# Nanobody mutations against a bacterial thioredoxin-dependent peroxiredoxin

Target sequence: MKKIYLLFITLFTVLFQSNAQDVAQTANDINPLLIGQNIPEVLLKTADNKEVSLIDMVKKQPTVIVFYRGGWCPYCNKQLSGLGKISADLVEMGYQILAISPDKPENLQVTFEKHKMTYTLLSDSKMDAARKFGIAFQVDDATLEKYKSYNIDLVDASGNSHNQLPVPSVFFVDKTGEIKFEYVNPDYSVRISDSLLMSAAKSLLEEN

Starting nanobody, numbered sequentially: EVQLVESGGGLVQAGGSLRLSCVASGITKKMGNMAWYRQPPGNERDWVATIMGELKFYADSVKGRFTVSRDNAKNTLYLQMNSLEPEDTATYYCWDQSAKIWGQGTLVTVSS

Co-folded model of the target and the binder:
């Protein structure tokens, strides 16, 4: 009886730890997917509100997934505006680029006219993809109050009341859904450099 | 209801300067998160600069040459453009992130 009881307690503890980290309390507490893991099944919305499967899109070609915070975020606008020349090079190399944010579908089109030919914009308005990638965190009340002073309303941006954001991230995923490279920085003001992104893209093609 | 009207565009020689203005009318809120975009002839609209509170952000192609600013008393957003290059030729648009509206645009032509 004592041995069975001890085994039951150990198993119970492990199971609870696994479930406690779906949405991190802060950006620094996230637990992202790792290189070698497969991306999860997740449903996303296009700008015209059509449902798509991330797995189905990834099976078509090698994929660069860019998680960003939304069109309201100037760091995201800077990042995505700065990808202009190298995004065309990535597409020529055979990559597709999926840019995923919590913005509701109708908010996707206001910031990306230049990049419509090189990016597919996808809405993760319910934070399903960000949570399953392990990059979702809860925005604290002090930050939400600061955002109000800038006329930023995360509930309006996503169309949902969660007040969550993804940590900005880049994942390179092959046609089997396996993560081959990632860049994840809890400091949302810092983004992967163009040279590092291009070097990763080139190196991964040489491995195949 | 809320309207954005840009002005200050025109023809200028390379190396010259222009100051664009965007006057917001019908606004009952502070100008909290506003941006400049530009559309070169035959191309898509692209981000230029954002002002958010006291923070200012610039596209790499304009950093060090352009300055975004605002005058809340006049409900006016500005773009000071220095050291202009022919590649800066575009229609410049004001964007209010909160209201999600564009201005009608002002044309800037930079001759070589």
């Amino acid at each position: 009886m004592k041995k069975i009881y001890l085994l039951f307690i150990t198993l119970f503890t492990v199971l609870f730890q696994s479930n406690a980290q779906d949405v991190a309390q802060t950006a620094n507490d996230i637990n992202p997917l790792l290189i070698g893991q497969n991306i999860p099944e997740v449903l996303l919305k296009t700008a015209d509100n059509k449902e798509v499967s991330l797995i189905d899109m990834v099976k078509k070609q090698p994929t660069v997934i860019v998680f960003y915070r939304g069109g309201w975020c100037p760091y995201c606008n800077k990042q995505l505006s700065g990808l202009g020349k190298i995004s065309a090079d990535l597409v020529e190399m055979g990559y597709q680029i999926l840019a995923i944010s919590p913005d509701k579908p109708e908010n996707l089109q206001v910031t990306f006219e230049k990049h419509k030919m090189t990016y597919t914009l996808l809405s993760d308005s319910k934070m399903d993809a960000a949570r399953k990638f392990g990059i979702a965190f809860q925005v604290d009340d002090a930050t939400l109050e600061k955002y109000k002073s800038y006329n930023i309303d995360l509930v309006d941006a996503s169309g949902n009341s969660h007040n969550q954001l993804p940590v900005p991230s880049v994942f390179f995923v092959d046609k089997t859904g396996e993560i081959k490279f990632e860049y994840v920085n809890p400091d949302y003001s810092v983004r992967i450099s163009d040279s590092l992104l291009m070097s990763a893209a080139k190196s991964l093609l040489e491995e195949n | 209801e809320v309207q954005l009207v840009e002005s200050g565009g025109g023809l200028v020689q390379a190396g010259g300067s222009l100051r664009l203005s965007c006057v917001a009318s019908g606004i009952t809120k502070k100008m909290g998160n506003m941006a400049w975009y530009r559309q070169p002839p035959g191309n898509e609209r692209d981000w230029v600069a954002t002002i958010m509170g006291e923070l200012k952000f610039y596209a790499d192609s304009v950093k060090g040459r352009f300055t975004v600013s605002r005058d809340n008393a006049k409900n006016t957003l500005y773009l000071q453009m220095n050291s202009l290059e022919p590649e800066d030729t575009a229609t410049y648009y004001c964007w209010d992130q909160s209201a999600k509206i564009w201005g009608q645009g002002t044309l800037v032509t930079v001759s070589s």

All structures and binding effects here are computed predictions, not measurements.

## Mutant 1: Ala59→Pro

The binder's Ala59, in CDR2, makes no steady target contact. Does Ala59→Pro undermine what the starting sequence already does well?

Prediction: No, it builds on it, and this mutant becomes the parent sequence. Proline makes no steady contact either. Binder Lys29 now meets target Asn151, while Thr50 loses target Pro74 and Asp60 loses its salt bridge to target Lys78. These shifts do not explain the gain, though proline may stiffen the backbone helpfully.

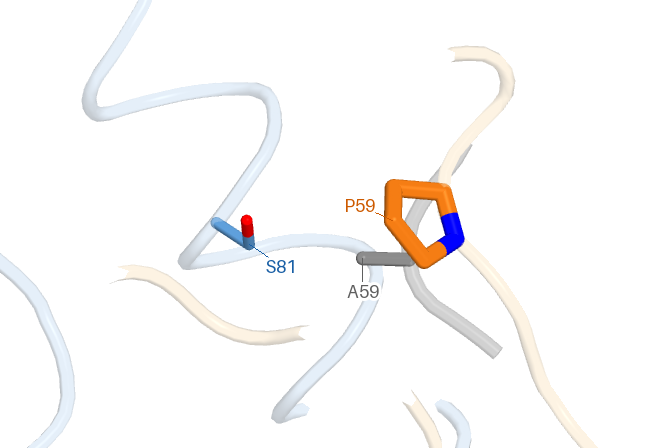
Ala59→Pro near target Ser81, with the old side chain gray, the new one orange and target residues blue. These views use one predicted model apiece and draw its polar contacts as dashes; the text counts only contacts that most of the models share.

## Mutant 2: Ser98→Met

Ser98, in CDR3, only grazes target Asn151. Would Ser98→Met be expected to raise or lower binding relative to the parent sequence?

Prediction: Lower it, most likely. Methionine rests against Asn151 and binder Thr50 regains target Pro74, but binder Lys29 loses Asn151. A long, nonpolar side chain may be a poor neighbor for this polar loop residue.

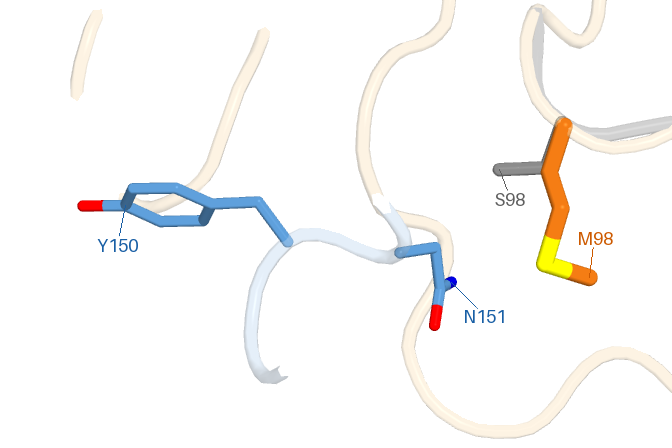
Ser98→Met with target Tyr150 and Asn151.

## Mutant 3: Asn33→Tyr

Asn33, in CDR1, hydrogen-bonds to the backbone of target Trp72. Before Asn33→Tyr goes on the order sheet, does it hurt binding?

Prediction: Yes, binding suffers. Tyrosine lies against target Trp72 and Pro74 and hydrogen-bonds to Asn77, but gives up the backbone bond. The ring is probably too bulky for a site that suits a compact amide.

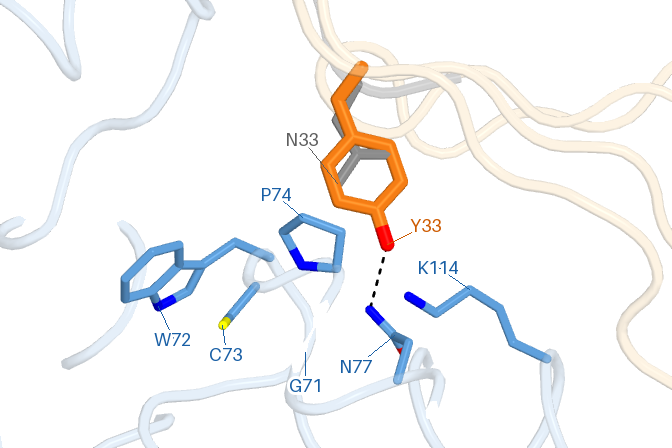
Asn33→Tyr with target residues including Trp72, Pro74 and Asn77.

## Mutant 4: Tyr58→Asn

Tyr58, in CDR2, has only marginal contact with target Lys78. Does Tyr58→Asn leave binding intact?

Prediction: Yes, essentially untouched, and the parent sequence stays. Asparagine is just as peripheral to Lys78, suggesting that the ring contributes little to the interface.

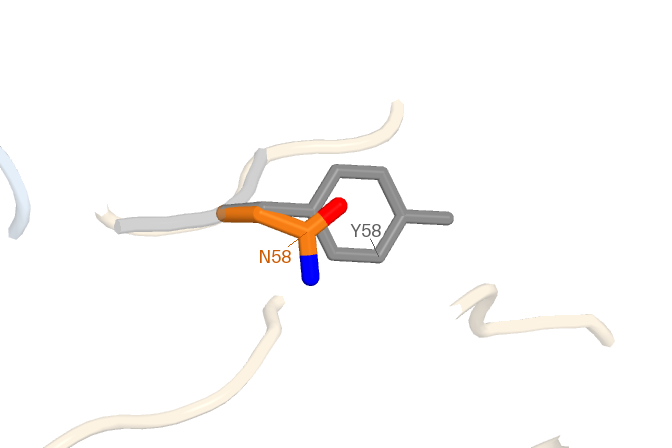
Tyr58→Asn, with no target residue close enough to draw.

## Mutant 5: Met31→Leu

Met31, in CDR1, brushes target Asn151. If we swap in Met31→Leu, does the binder hold on any differently?

Prediction: Yes, its hold weakens. Leucine brushes Asn151 too, and binder Thr50 regains target Pro74, so the contacts leave the loss unexplained. A branched side chain may fit the loop less comfortably than flexible methionine.

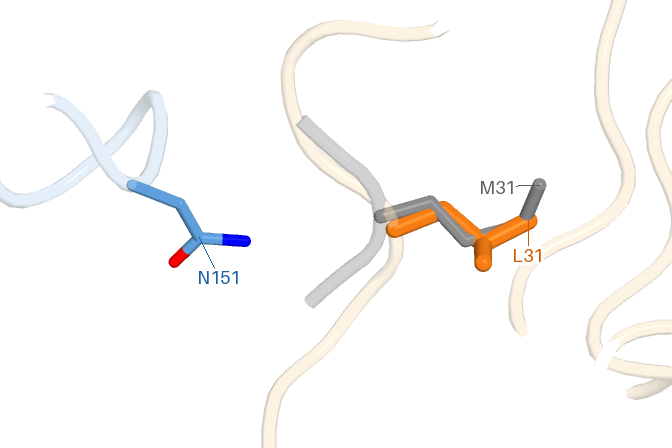
Met31→Leu beside target Asn151.

## Mutant 6: Trp95→Phe

Trp95, in CDR3, leans on Val110 and Lys114 of a target helix. Does Trp95→Phe undermine what the parent sequence does well?

Prediction: Yes, it undermines it. Phenylalanine keeps both partners, but binder Gln97 loses target Trp72. New contacts, including a hydrogen bond from binder Trp102 to target Glu113, do not compensate. The larger indole probably covers the valine and the lysine's hydrocarbon stem better.

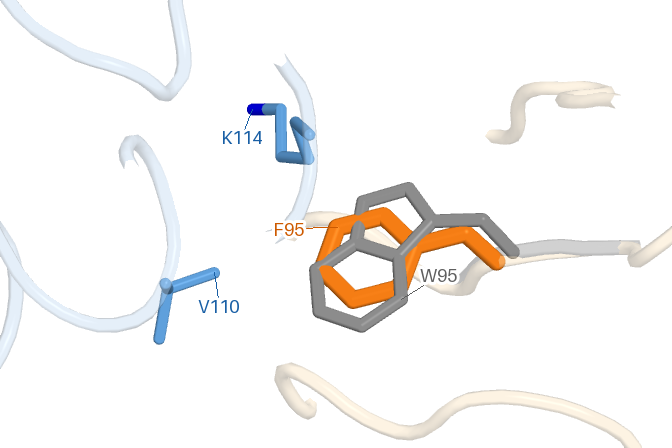
Trp95→Phe with target Val110 and Lys114.

## Mutant 7: Gln97→His

Gln97, in CDR3, sits against target Trp72 and hydrogen-bonds to Lys114. Should Gln97→His raise or lower binding?

Prediction: Lower it, most likely. Histidine keeps Trp72 but drops the hydrogen bond. Binder Tyr37 also loses target Lys114, although additions elsewhere include a salt bridge from binder Asp46 to that lysine. Glutamine's flexible amide seems better placed than a rigid ring to reach the lysine's amino group.

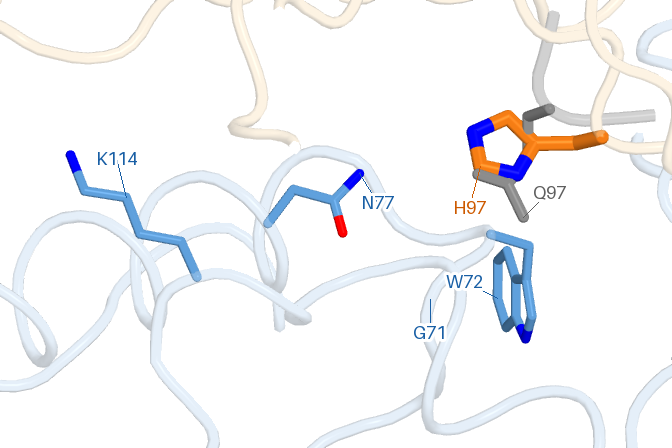
Gln97→His with target residues including Trp72 and Lys114.

## Mutant 8: Gly32→Glu

Gly32, in CDR1, lies just within reach of target Tyr150 and Asn151. Before we order Gly32→Glu, does it hurt binding?

Prediction: No, it is essentially neutral, so the parent sequence is kept. Glutamate settles against Tyr150 but forms no salt bridge. There appears to be room here, with little reward for filling it this way.

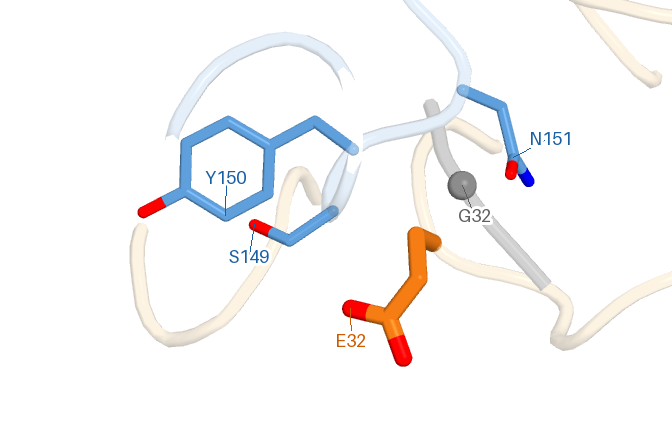
Gly32→Glu near target Ser149, Tyr150 and Asn151.

## Mutant 9: Lys100→Pro

Lys100, in CDR3, touches target Val110. Does Lys100→Pro leave binding intact?

Prediction: No, it impairs binding. Proline still touches Val110, while binder Lys29 loses target Asn151 and binder Thr50 regains target Pro74. The cause is unclear, but proline removes both a positive charge and a backbone NH, and may distort CDR3.

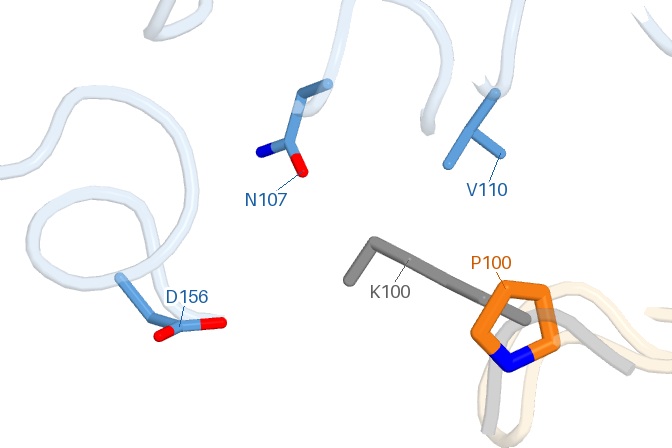
Lys100→Pro with target Asn107, Val110 and Asp156.

## Mutant 10: Gly53→Trp

Gly53, in CDR2, makes faint contact with target Tyr150. With Gly53→Trp swapped in, does the binder's hold change?

Prediction: Yes, it becomes far weaker. Tryptophan presses against target Ser149 and Tyr150, and binder Lys29 loses target Asn151. The indole probably crowds this helix end, or the binder loop may need glycine's backbone freedom.

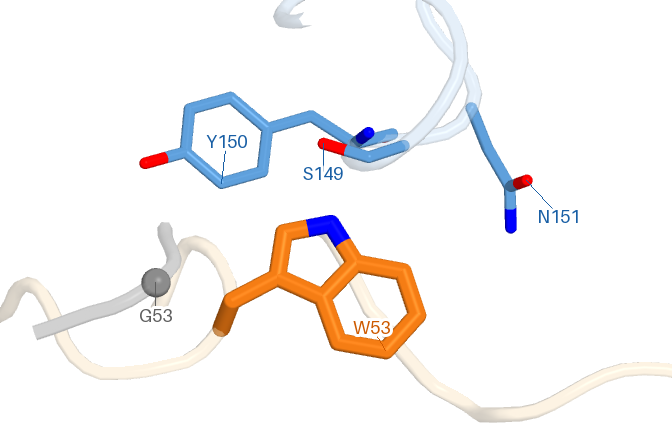
Gly53→Trp against target Ser149, Tyr150 and Asn151.

## Mutant 11: Ser98→Thr

The parent sequence still has Ser98 in CDR3, skimming target Asn151. Does Ser98→Thr undermine its binding?

Prediction: No, it keeps pace, without replacing the parent sequence. Threonine contacts Asn151 more fully, and binder Lys30 gains a hydrogen bond to the backbone of target Ser149. Taken with the methionine mutant, this suggests that a small hydroxyl-bearing side chain fits best.

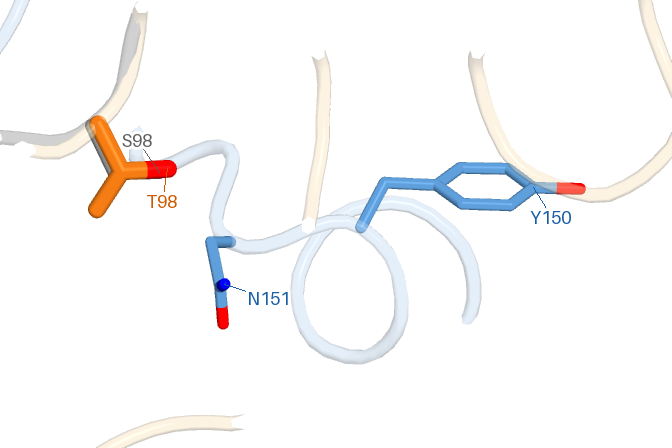
Ser98→Thr with target Tyr150 and Asn151.

## Mutant 12: Asn33→Arg

Asn33 still supplies CDR1's hydrogen bond to the backbone of target Trp72. Would Asn33→Arg be expected to raise or lower binding?

Prediction: Lower it, and by a lot. Arginine hydrogen-bonds to the backbones of target Gly71 and Trp72 and to Asn77, and its own backbone pairs with that of target Tyr150. Among other shifts, binder Tyr37 loses target Lys114. The Trp72 bond survives, so excess size is the likelier problem shared with tyrosine. Burying a charge may add to the cost.

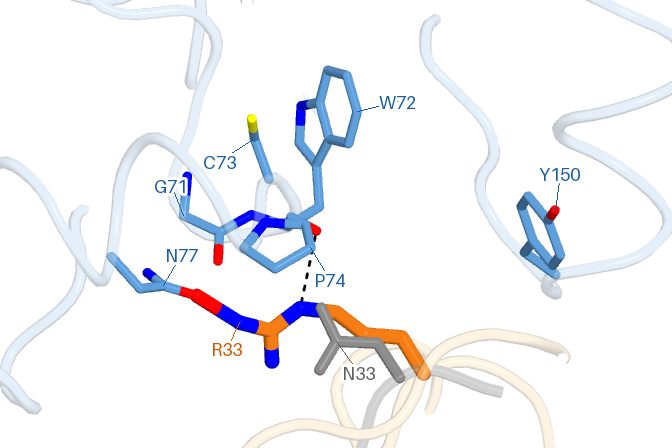
Asn33→Arg with target residues including Gly71, Trp72, Asn77 and Tyr150.

## Mutant 13: Thr50→Met

In the parent sequence, Thr50 of CDR2 hardly reaches target Pro74. Before Thr50→Met joins the order, does it hurt binding?

Prediction: Yes, binding suffers badly. Methionine makes fuller contact with Pro74, which does not account for so large a drop. The space beside the proline may be too tight for a long side chain.

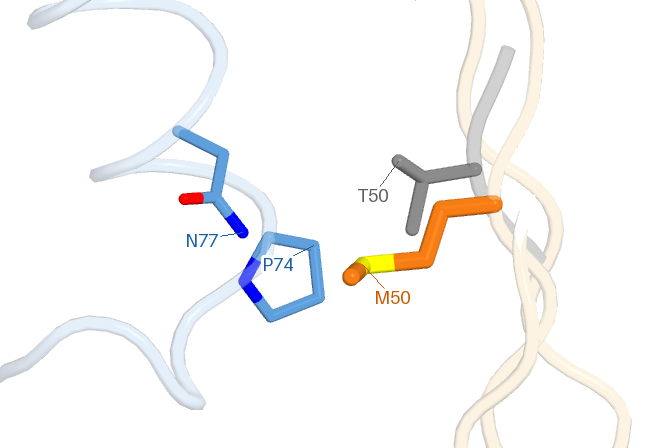
Thr50→Met with target Pro74 and Asn77.

## Mutant 14: Lys29→Asn

Lys29, in CDR1, lies against target Asn151. Does Lys29→Asn leave binding intact?

Prediction: Yes, and it improves it, so this mutant becomes the parent sequence. Asparagine keeps the Asn151 contact and adds a hydrogen bond to the backbone of target Ser149. Helix ends often expose backbone groups, and a short amide can probably engage one with less loss of flexibility than lysine would incur.

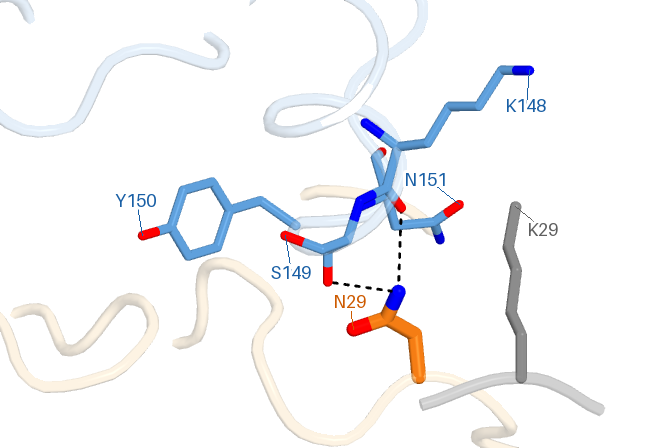
Lys29→Asn beside target Lys148, Ser149, Tyr150 and Asn151.

## Mutant 15: Phe57→Leu

Phe57, in CDR2, covers target Pro74 and Tyr75. If we swap in Phe57→Leu, does the binder hold on any differently?

Prediction: Yes, it holds on better, and the mutation is kept. Leucine retains both partners, while binder Thr50 and Leu55 now also meet target Pro74. The smaller hydrophobic side chain probably lets CDR2 close more snugly around the proline.

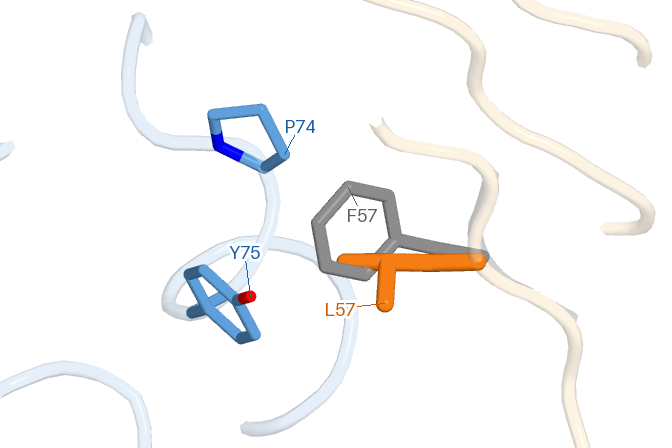
Phe57→Leu with target Pro74 and Tyr75.

## The resulting design

The best design carries Lys29→Asn + Phe57→Leu + Ala59→Pro. It is predicted to bind far better than the starting nanobody, and its modelled interface is confident.

Final sequence: EVQLVESGGGLVQAGGSLRLSCVASGITNKMGNMAWYRQPPGNERDWVATIMGELKLYPDSVKGRFTVSRDNAKNTLYLQMNSLEPEDTATYYCWDQSAKIWGQGTLVTVSS

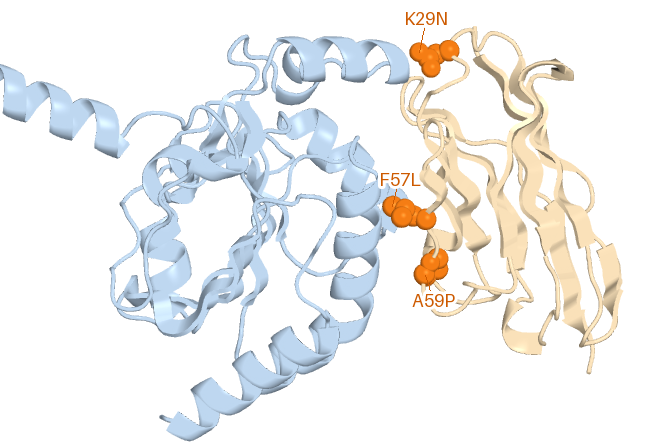
The whole final complex, with the target pale blue, the binder pale orange and side chains that differ from the start as orange spheres.

## What this target wants from a binder

At target Pro74 and Tyr75, the predictions favor a close-fitting, mostly hydrophobic CDR2 surface made of binder Thr50, Met52, Leu55 and Leu57. Leucine is preferred to phenylalanine at 57, and proline to alanine just beyond the interface at 59.

Around target Trp72 and Ser149 to Asn151, they favor compact polar side chains. Binder Asn33 and Asn29 hydrogen-bond to the target backbone, and position 98 accepts serine or threonine.

Along the target helix bearing Val110 and Lys114, they favor the binder's broad Trp95 ring, the Gln97 amide and Lys100. Framework residues Tyr37 and Trp102 also cover target Lys114, while framework Trp47 meets target Lys78 and Ser81.

The predictions argue most strongly against extra bulk at binder positions 33, 50 and 53. They also disfavor leucine at 31, phenylalanine at 95, histidine at 97, methionine at 98 and proline at 100, while tolerating Glu32 and Asn58. Added contacts alone are a poor guide, since the mutants with the largest predicted losses all gain some.